# Side-chain replacements in a nanobody against an ABC transporter ATP-binding domain

A phenylalanine on a surface loop marks this site on the ATP-binding domain of a Synechococcales ABC transporter, possibly a manganese transporter. All structures and binding effects described here are computed, not measured.

Target sequence: MESINYQNYRIDAENICVDYNGKVALYDANLRLKPGQICGLVGMNGAGKTTFFNALTGFVNISKGKIRINGESLRSAQKDQTIAYVPQNEGIDSQFPISVWDVVMMGRYGSMNIFRCPRESDVQAVKDAIERVDLTDHLSTPIGNLSGGQRKRTFLARAIAQRASILLLDEPFSGVDIRTEKLISELFIQFKNEGKTILLSTHDMIHVREFCDLVLLINKTVVAYGETSEVFTPENITTTFGGISPDFLFGPES

Starting nanobody: EVQLVESGGGLVQPGGSLRLSCAASGRTDGILAMGWFRQAPGKGRELVASIMASGGRTYYPDSVEGRFTISRDNAKRMVYLQMNSLRAEDTAVYYCAAPRVLPNGRFEYYWGQGTQVTVSS

Predicted starting complex, target first:
């Protein structure tokens, strides 16, 4: 029997709609990504980027459309810990002394009960992740004592420790120093070589051109989607950022 | 949804002891730690003890170290604060708190309603 090599999408989001109490946050959004692809999610604040991430993680319910992860339901992907999300703002209270180790170990909680001891495989995953982000000297350091770049690397390590095949990264380069930017760039190369799928949001056009195989230009819906070289054009960028009034995109006075 | 309920507060003389309890109920998946905060009138909340869900590591600020002990009973879903050698400056409302990680990777903090501890002669 001949082996069939299927080109299955790792992320297949079709006609995604999300609204909050009647206010449309996202409509007719589409995305298809394969293993080893990096896609840039580009748009103004309020364009639906975080909403799209929240839909892909199952944090918000979609009102229309369908999400398939490796051909399976989103619920199945959640059970398998297939998707790791690194939010821009993690919401940590700096006075609660959660250490680097503790945050990274949280990436393993889907594989263990929170009231039982971690397995040896969990400990090894955490150690490997912390080493990959160059934080081995900070294992017991509270998150509140870290620089912005070290905090970003900690949450990247949490995603690494999860061993997810899909990484959703919300503004991963925002607010980081040049050393952290270089480390994140090297990690993207490693993740791509490992066959991971990355969806990242950014406002930095250089990062889009440098790292993203695909780009999704979004303004509550898809403006353009495809290969970065074909779609990331001045015309499409203008439509994405200039085709809607500031009041509509940001709301009055916000 | 996580609910935290404190109990065990009261009036105690300087040098005395008191044990606070915090019962956790609801969705406890994703809780990474539990801790005790206190708030004296006109001041902000300050952490006085914490215990990590994984591994049970504890933390105390210098102001209470050696006097306060946090512990847990996982079967009963309880966290305790044993307060010894109490001083007038320990007078505050004591709150139990728990950070929980959400499916989108963000933290959400859950707080109890608080229990009053008063240290006076």
């Amino acid at each position: 029997m001949e082996s069939i090599n299927y080109q299955n999408y790792r992320i297949d989001a079709e006609n995604i709609c999300v609204d909050y109490n009647g206010k449309v946050a996202l409509y007719d959004a589409n995305l298809r990504l394969k293993p080893g692809q990096i896609c840039g999610l580009v748009g103004m604040n309020g364009a639906g980027k975080t909403t799209f991430f929240n839909a892909l993680t199952g944090f918000v319910n979609i009102s229309k459309g369908k999400i398939r992860i490796n051909g399976e339901s989103l619920r199945s992907a959640q059970k398998d810990q297939t998707i790791a999300y690194v939010p821009q703002n993690e919401g940590i209270d700096s006075q609660f002394p959660i250490s680097v180790w503790d945050v990274v170990m949280m990436g393993r909680y889907g594989s263990m009960n929170i009231f039982r001891c971690p397995r040896e495989s969990d400990v090894q995953a955490v150690k490997d992740a912390i080493e990959r982000v160059d934080l081995t000297d900070h294992l017991s350091t509270p998150i509140g004592n870290l620089s912005g770049g070290q905090r970003k690397r900690t949450f990247l390590a949490r995603a690494i420790a999860q061993r997810a095949s899909i990484l959703l990264l919300d503004e991963p380069f925002s607010g980081v120093d040049i050393r952290t930017e270089k480390l994140i760039s090297e990690l993207f190369i490693q993740f791509k070589n490992e066959g991971k799928t990355i969806l990242l949001s950014t406002h930095d056009m250089i990062h889009v051109r440098e790292f993203c195989d695909l780009v999704l230009l979004i303004n509550k819906t898809v403006v353009a989607y495809g290969e970065t070289s074909e779609v990331f054009t001045p015309e499409n960028i203008t439509t994405t950022f200039g085709g809607i009034s500031p009041d509509f995109l940001f709301g009055p006075e916000s | 949804e996580v609910q935290l309920v404190e109990s065990g507060g009261g009036l105690v003389q300087p040098g005395g002891s008191l044990r606070l309890s915090c019962a956790a109920s609801g969705r406890t998946d994703g809780i990474l730690a539990m801790g005790w905060f206190r708030q004296a009138p006109g001041k902000g909340r300050e952490l006085v003890a914490s215990i990590m869900a994984s591994g049970g590591r504890t933390y105390y600020p210098d102001s209470v170290e050696g006097r306060f002990t946090i512990s847990r009973d996982n079967a009963k879903r309880m966290v305790y604060l044993q307060m010894n050698s109490l001083r007038a400056e320990d007078t505050a409302v004591y709150y139990c708190a728990a950070p929980r990680v959400l499916p989108n990777g963000r933290f959400e903090y859950y707080w109890g309603q608080g229990t009053q501890v008063t240290v006076s002669s």

Numbering is sequential along each chain, without an antibody scheme. That phenylalanine, target Phe96, initially lies among binder Ala33, Phe37, Ser50, Pro99 and Tyr109. Each variant is built from and compared with the reference, the best design so far.

## 1. p.Met52Leu/p.Phe107Leu

Predicted affinity holds roughly level with p.Met52Leu/p.Phe107Leu, and the starting design remains the reference. In CDR3, Leu107 keeps the phenylalanine's contact with target Ile92 but loses target Met106, Phe155 and a backbone hydrogen bond to Glu90. In CDR2, Leu52 only grazes target Asp102. New contacts with target Ile114 and Phe115 may compensate.

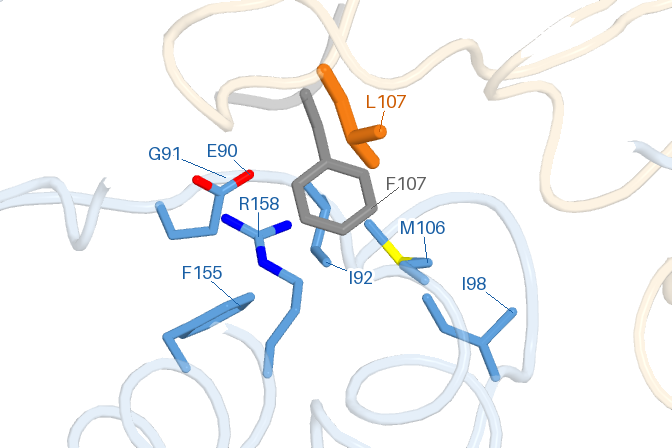
Binder p.Phe107Leu, old side chain gray and new orange, with target residues including Ile92, Met106 and Phe155 in blue. Here and below, any dashes link polar atoms that lie close in one sampled model; a bond that most other predictions lack is treated as absent in the text.

## 2. p.Thr28Ile/p.Phe107Arg

With p.Thr28Ile/p.Phe107Arg, predicted affinity falls. CDR1 position 28, previously without a steady partner, reaches target Asn113 and Phe115. Arg107, however, leaves the target's Ile92, Met106 and Phe155 for Asp93, suggesting that this hydrophobic patch accommodates a charge poorly.

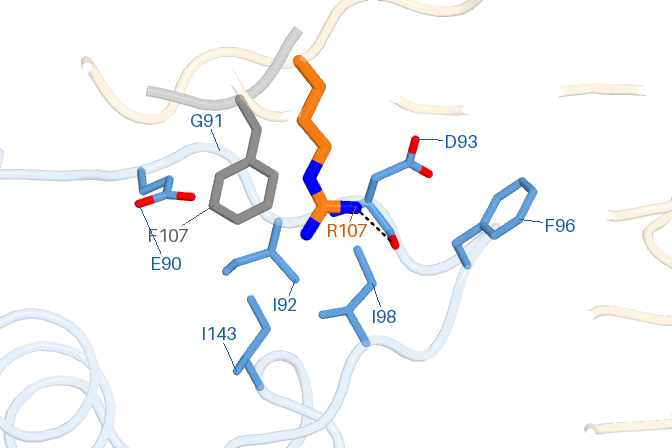
Binder p.Phe107Arg with target Glu90, Ile92 and Asp93.

## 3. p.Gly35Met/p.Arg57Tyr/p.Pro99Trp

Predicted affinity falls steeply for p.Gly35Met/p.Arg57Tyr/p.Pro99Trp. No reliable pose emerges, so only the old contacts offer clues. Binder Gly35 and Pro99 border target Phe96, where bulky replacements could collide, and tyrosine cannot maintain the salt bridge from binder Arg57 to target Asp102.

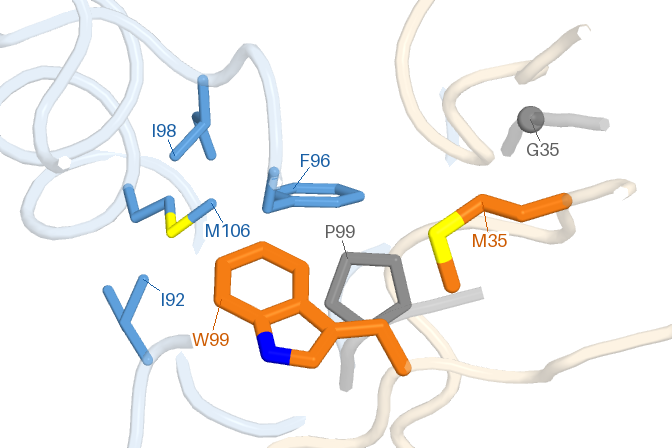
Binder p.Pro99Trp/p.Gly35Met with target Phe96 and Ile98.

## 4. p.Ser50Asp/p.Phe107Val

The pair p.Ser50Asp/p.Phe107Val brings a fall in predicted affinity. Binder Val107 retains target Ile92 and the Glu90 backbone bond but no longer reaches Met106 or Phe155. In CDR2, Asp50 sits against target Phe96 as serine does, probably at the cost of stripping water from a carboxylate.

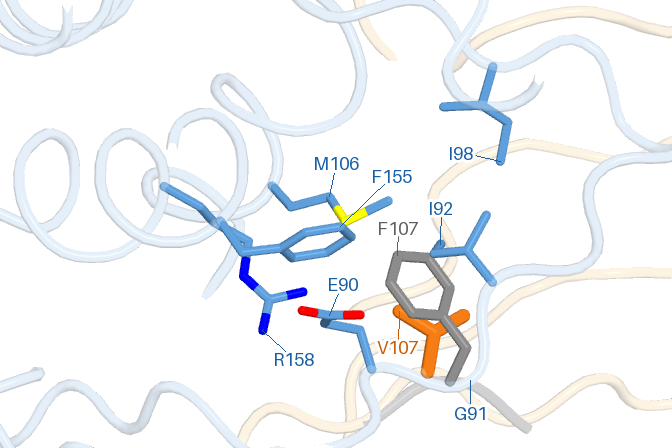
Binder p.Phe107Val with target Glu90, Ile92, Met106 and Phe155.

## 5. p.Met52Trp/p.Pro99Glu/p.Phe107Thr

With p.Met52Trp/p.Pro99Glu/p.Phe107Thr, predicted affinity falls sharply, and the binder cannot be placed with confidence. Plausible causes include a charge beside target Phe96 and Ile98, reduced hydrophobic cover for target Ile92 and Met106, and crowding by tryptophan near target Asp102.

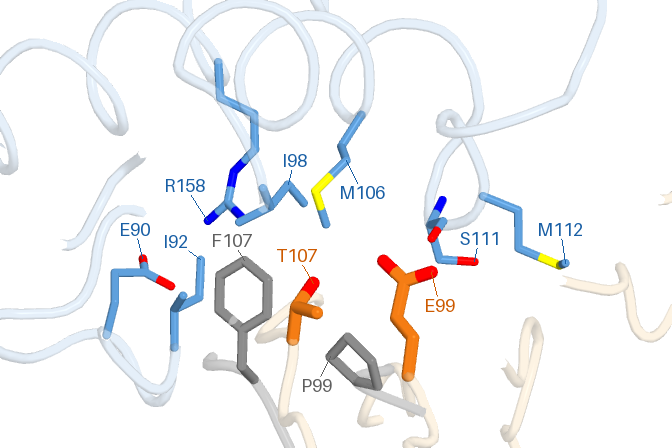
Binder p.Phe107Thr/p.Pro99Glu with target Ile92, Ile98 and Met106.

## 6. p.Pro103Leu/p.Gly105Phe

Predicted affinity rises greatly with p.Pro103Leu/p.Gly105Phe, which becomes the reference. In CDR3, Gly105 offers target Arg158 a backbone hydrogen bond, whereas Phe105 lays a ring against both Arg158 and Met106. Binder position 103 moves from target Phe59 to target Tyr109. Added nonpolar burial probably outweighs the lost hydrogen bonds, although neither replacement is tested alone.

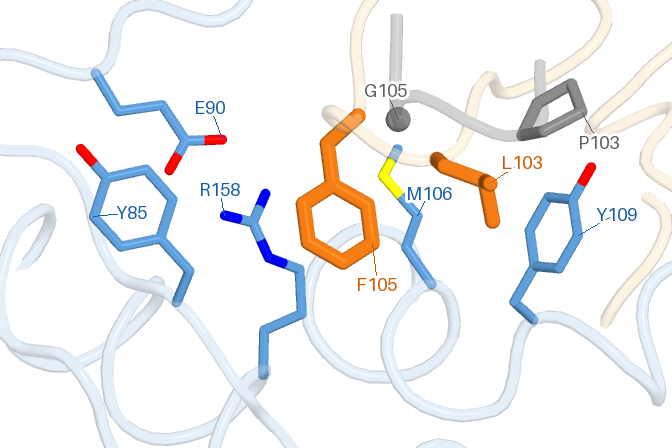
Binder p.Gly105Phe/p.Pro103Leu with target Met106, Tyr109 and Arg158, the old binder overlaid on the new pose.

## 7. p.Val101Leu/p.Phe105Leu/p.Tyr109Asp

For p.Val101Leu/p.Phe105Leu/p.Tyr109Asp, all in CDR3, predicted affinity falls markedly. Binder Leu101 keeps target Met106 but loses target Tyr109 and Met112, while binder Leu105 turns from Met106 toward target Pro87 and Phe155. Binder Asp109 gives up the tyrosine's packing against target Phe96 and its hydrogen bond to the Gln95 backbone. Any of these losses could contribute.

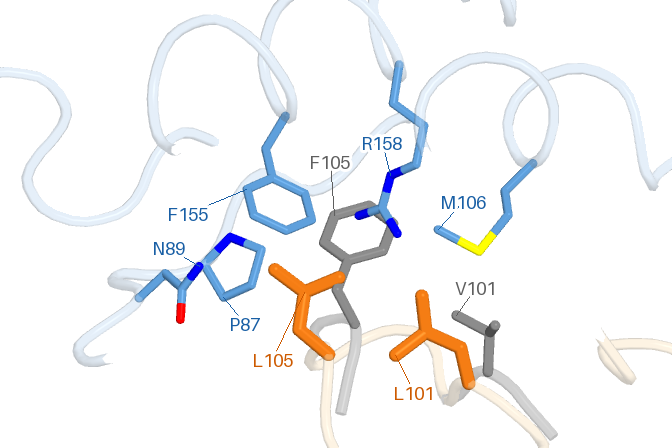
Binder p.Phe105Leu/p.Val101Leu with target Pro87, Met106, Phe155 and Arg158, the old binder overlaid on the new pose.

## 8. p.Leu103Pro/p.Asn104Tyr

With p.Leu103Pro/p.Asn104Tyr, predicted affinity rises, and both replacements are carried forward. Binder Asn104 rests on target Phe59; tyrosine extends this to Thr57, Gln78, Ile83 and Tyr85, a broad surface that seems suited to a ring. The restored binder Pro103 meets target Gln78 and Tyr109, so leucine is unnecessary for reaching that tyrosine.

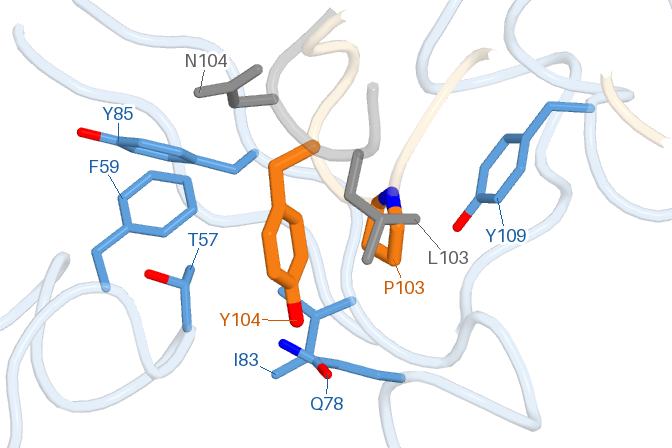
Binder p.Asn104Tyr/p.Leu103Pro with target Thr57, Phe59, Gln78, Ile83 and Tyr85.

## 9. p.Gly55Phe/p.Pro99Leu/p.Phe107Leu

A rise in predicted affinity makes p.Gly55Phe/p.Pro99Leu/p.Phe107Leu the reference. In CDR2, glycine merely brushes target Pro118, whereas Phe55 engages target Trp101, Pro118 and Val123. Binder Leu99 stays on target Phe96, and binder Leu107 keeps only target Met106. The newly covered hydrophobic patch is a plausible source of the gain, but its share is not isolated.

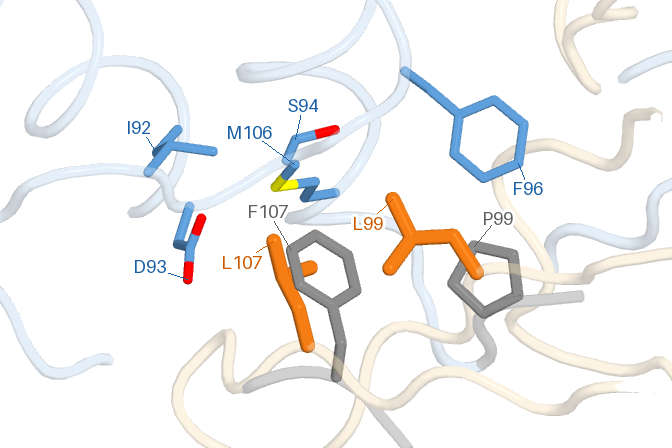
Binder p.Phe107Leu/p.Pro99Leu with target Ile92, Phe96 and Met106.

## 10. p.Asp29Glu/p.Arg57Lys

The charge-preserving pair p.Asp29Glu/p.Arg57Lys leaves predicted affinity about the same and is not retained. Either acid at CDR1 position 29 only skims target Met112 and Asn113. Binder Lys57 loses arginine's salt bridge to target Asp102, which suggests that the bridge contributes little here.

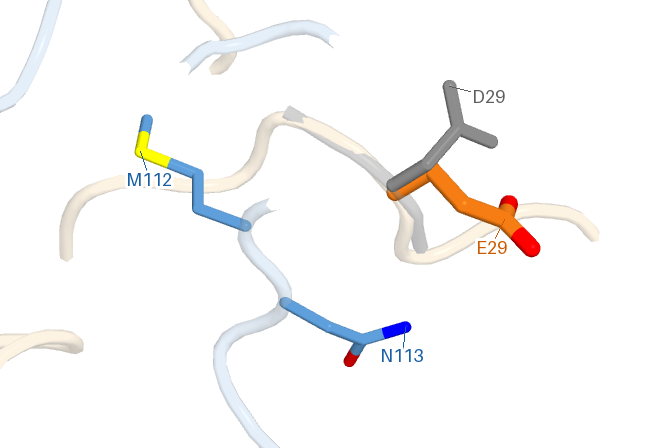
Binder p.Asp29Glu with target Met112 and Asn113.

## 11. p.Ile31Thr/p.Leu32Tyr/p.Tyr109Asn

With p.Ile31Thr/p.Leu32Tyr/p.Tyr109Asn, predicted affinity falls a long way. Binder Thr31 loses isoleucine's hold on target Ile114, and binder Asn109 loses tyrosine's close contact with target Gln95 and Phe96. A new hydrogen bond from binder Tyr32 to target Asp102 apparently cannot offset the missing nonpolar packing.

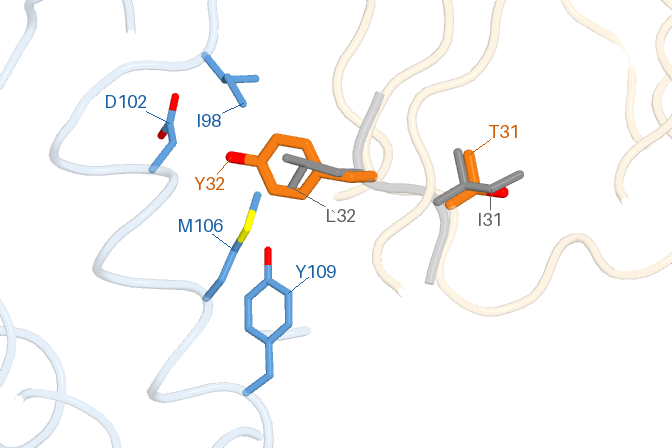
Binder p.Leu32Tyr/p.Ile31Thr with target Ile98, Asp102 and Met106, the old binder overlaid on the new pose.

## 12. p.Ala53Val/p.Tyr104Ile

After p.Ala53Val/p.Tyr104Ile, predicted affinity is essentially unchanged, and the reference stands. In CDR2, Val53 adds target Met105, Met112 and Asn113 to alanine's contact with Ile114. Binder Ile104 keeps target Thr57 and Tyr85 but releases Phe59 and Ile83. Gain and loss may cancel.

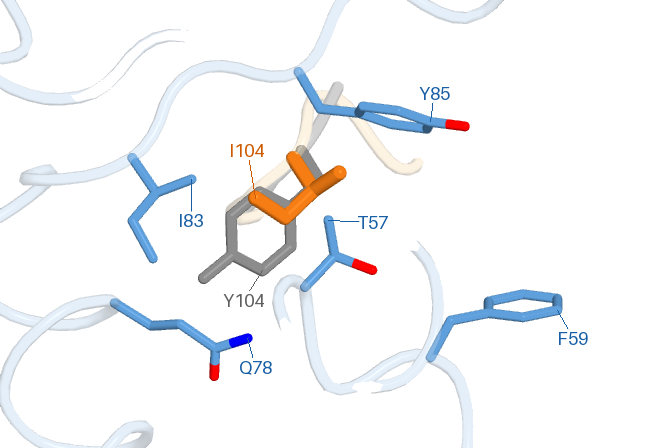
Binder p.Tyr104Ile with target Thr57, Phe59, Ile83 and Tyr85.

## 13. p.Ala33Asp/p.Leu99Val

The variant p.Ala33Asp/p.Leu99Val shows a large fall in predicted affinity. Both positions still touch target Phe96, but the binder shifts, and its Ala24 and Thr28 lose target Phe115. A carboxylate against the Phe96 ring is a likely liability, and the shorter valine may also fit less well.

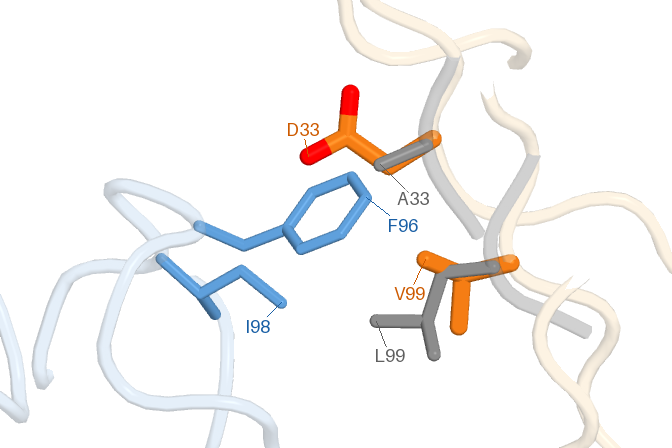
Binder p.Ala33Asp/p.Leu99Val with target Phe96 and Ile98, the old binder overlaid on the new pose.

## 14. p.Ile31Trp/p.Met34Glu

With p.Ile31Trp/p.Met34Glu in CDR1, predicted affinity falls heavily. In the reference, both positions contact target Ile114, and binder Met34 also meets target Phe115. Neither replacement keeps these partners, and the pose moves. This hydrophobic loop probably accommodates the added bulk, the charge or both poorly.

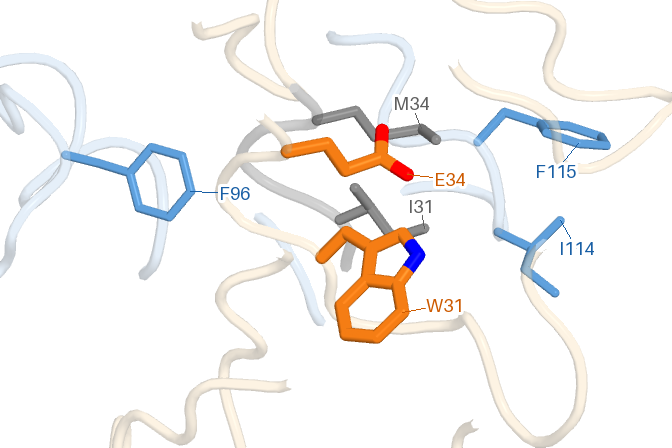
Binder p.Met34Glu/p.Ile31Trp with target Phe96, Ile114 and Phe115.

## 15. p.Thr28Tyr/p.Ala33Leu

For p.Thr28Tyr/p.Ala33Leu, predicted affinity falls. Binder Tyr28 loses threonine's hydrogen bond to target Asn113 and its contact with Phe115. Binder Leu33 reaches target Pro97 as well as Phe96, but the nanobody repositions, and its Ile31 leaves target Ile114. Extra volume at position 33 may drive this displacement.

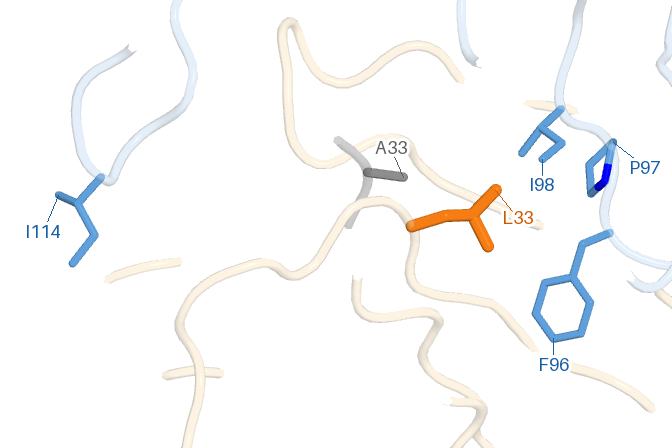
Binder p.Ala33Leu with target Phe96, Pro97 and Ile114.

## 16. p.Gly30Phe/p.Gly35Met

Replacing two CDR1 glycines, p.Gly30Phe/p.Gly35Met, makes predicted affinity fall. Binder Phe30 keeps the backbone bond to target Met112 and adds target Tyr109 and Gly110. Binder Met35 closes onto target Phe96, while binder Phe37 loses it. The contacts do not clearly explain the fall; crowding or backbone strain is possible.

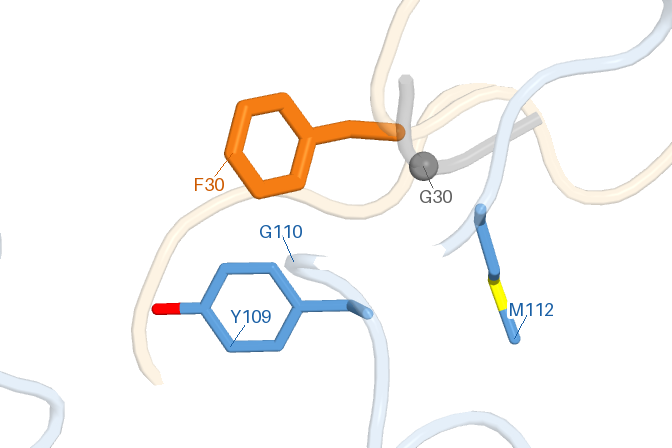
Binder p.Gly30Phe with target Tyr109, Gly110 and Met112.

## The final design and what the predictions favor

The best design is variant 9, with predicted affinity far above that of the start and a confidently modelled interface. It carries p.Gly55Phe/p.Pro99Leu/p.Asn104Tyr/p.Gly105Phe/p.Phe107Leu.

Final sequence: EVQLVESGGGLVQPGGSLRLSCAASGRTDGILAMGWFRQAPGKGRELVASIMASFGRTYYPDSVEGRFTISRDNAKRMVYLQMNSLRAEDTAVYYCAALRVLPYFRLEYYWGQGTQVTVSS

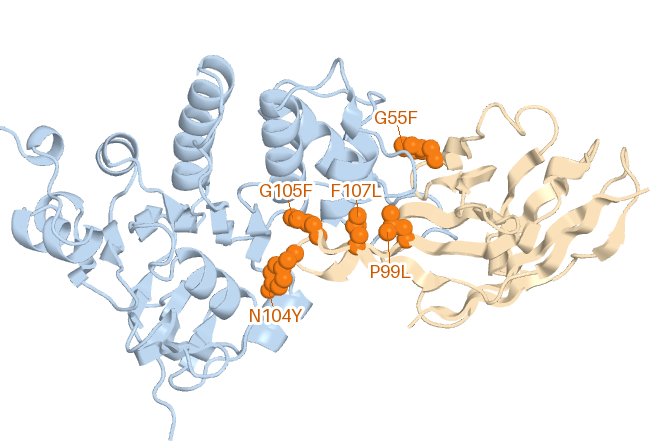
The final complex, target pale blue and binder pale orange, with side chains that differ from the start as orange spheres.

The predictions favor extending hydrophobic coverage while preserving the fit around two target loops. Because replacements always come in groups, preferences at single positions are inferences.

Aromatic side chains supply the added coverage: binder Phe105 against target Met106 and Arg158, binder Tyr104 across target Phe59, Ile83 and Tyr85, and binder Phe55 on target Trp101, Pro118 and Val123. Isoleucine may also serve at 104.

Around target Phe96, the favored binder keeps small residues at 33, 35 and 50, leucine or proline at 99, and tyrosine at 109. Along target Met112 to Phe115, it keeps Thr28, Gly30, Ile31 and Met34. Binder position 107 accepts phenylalanine or leucine, whereas variants with arginine, valine or threonine there fare worse.

The predictions disfavor acidic side chains facing target Phe96, Ile114 or Phe115, and extra bulk at binder positions 31, 33 and 35. Preserving that nonpolar fit appears to matter more than keeping the salt bridge to target Asp102.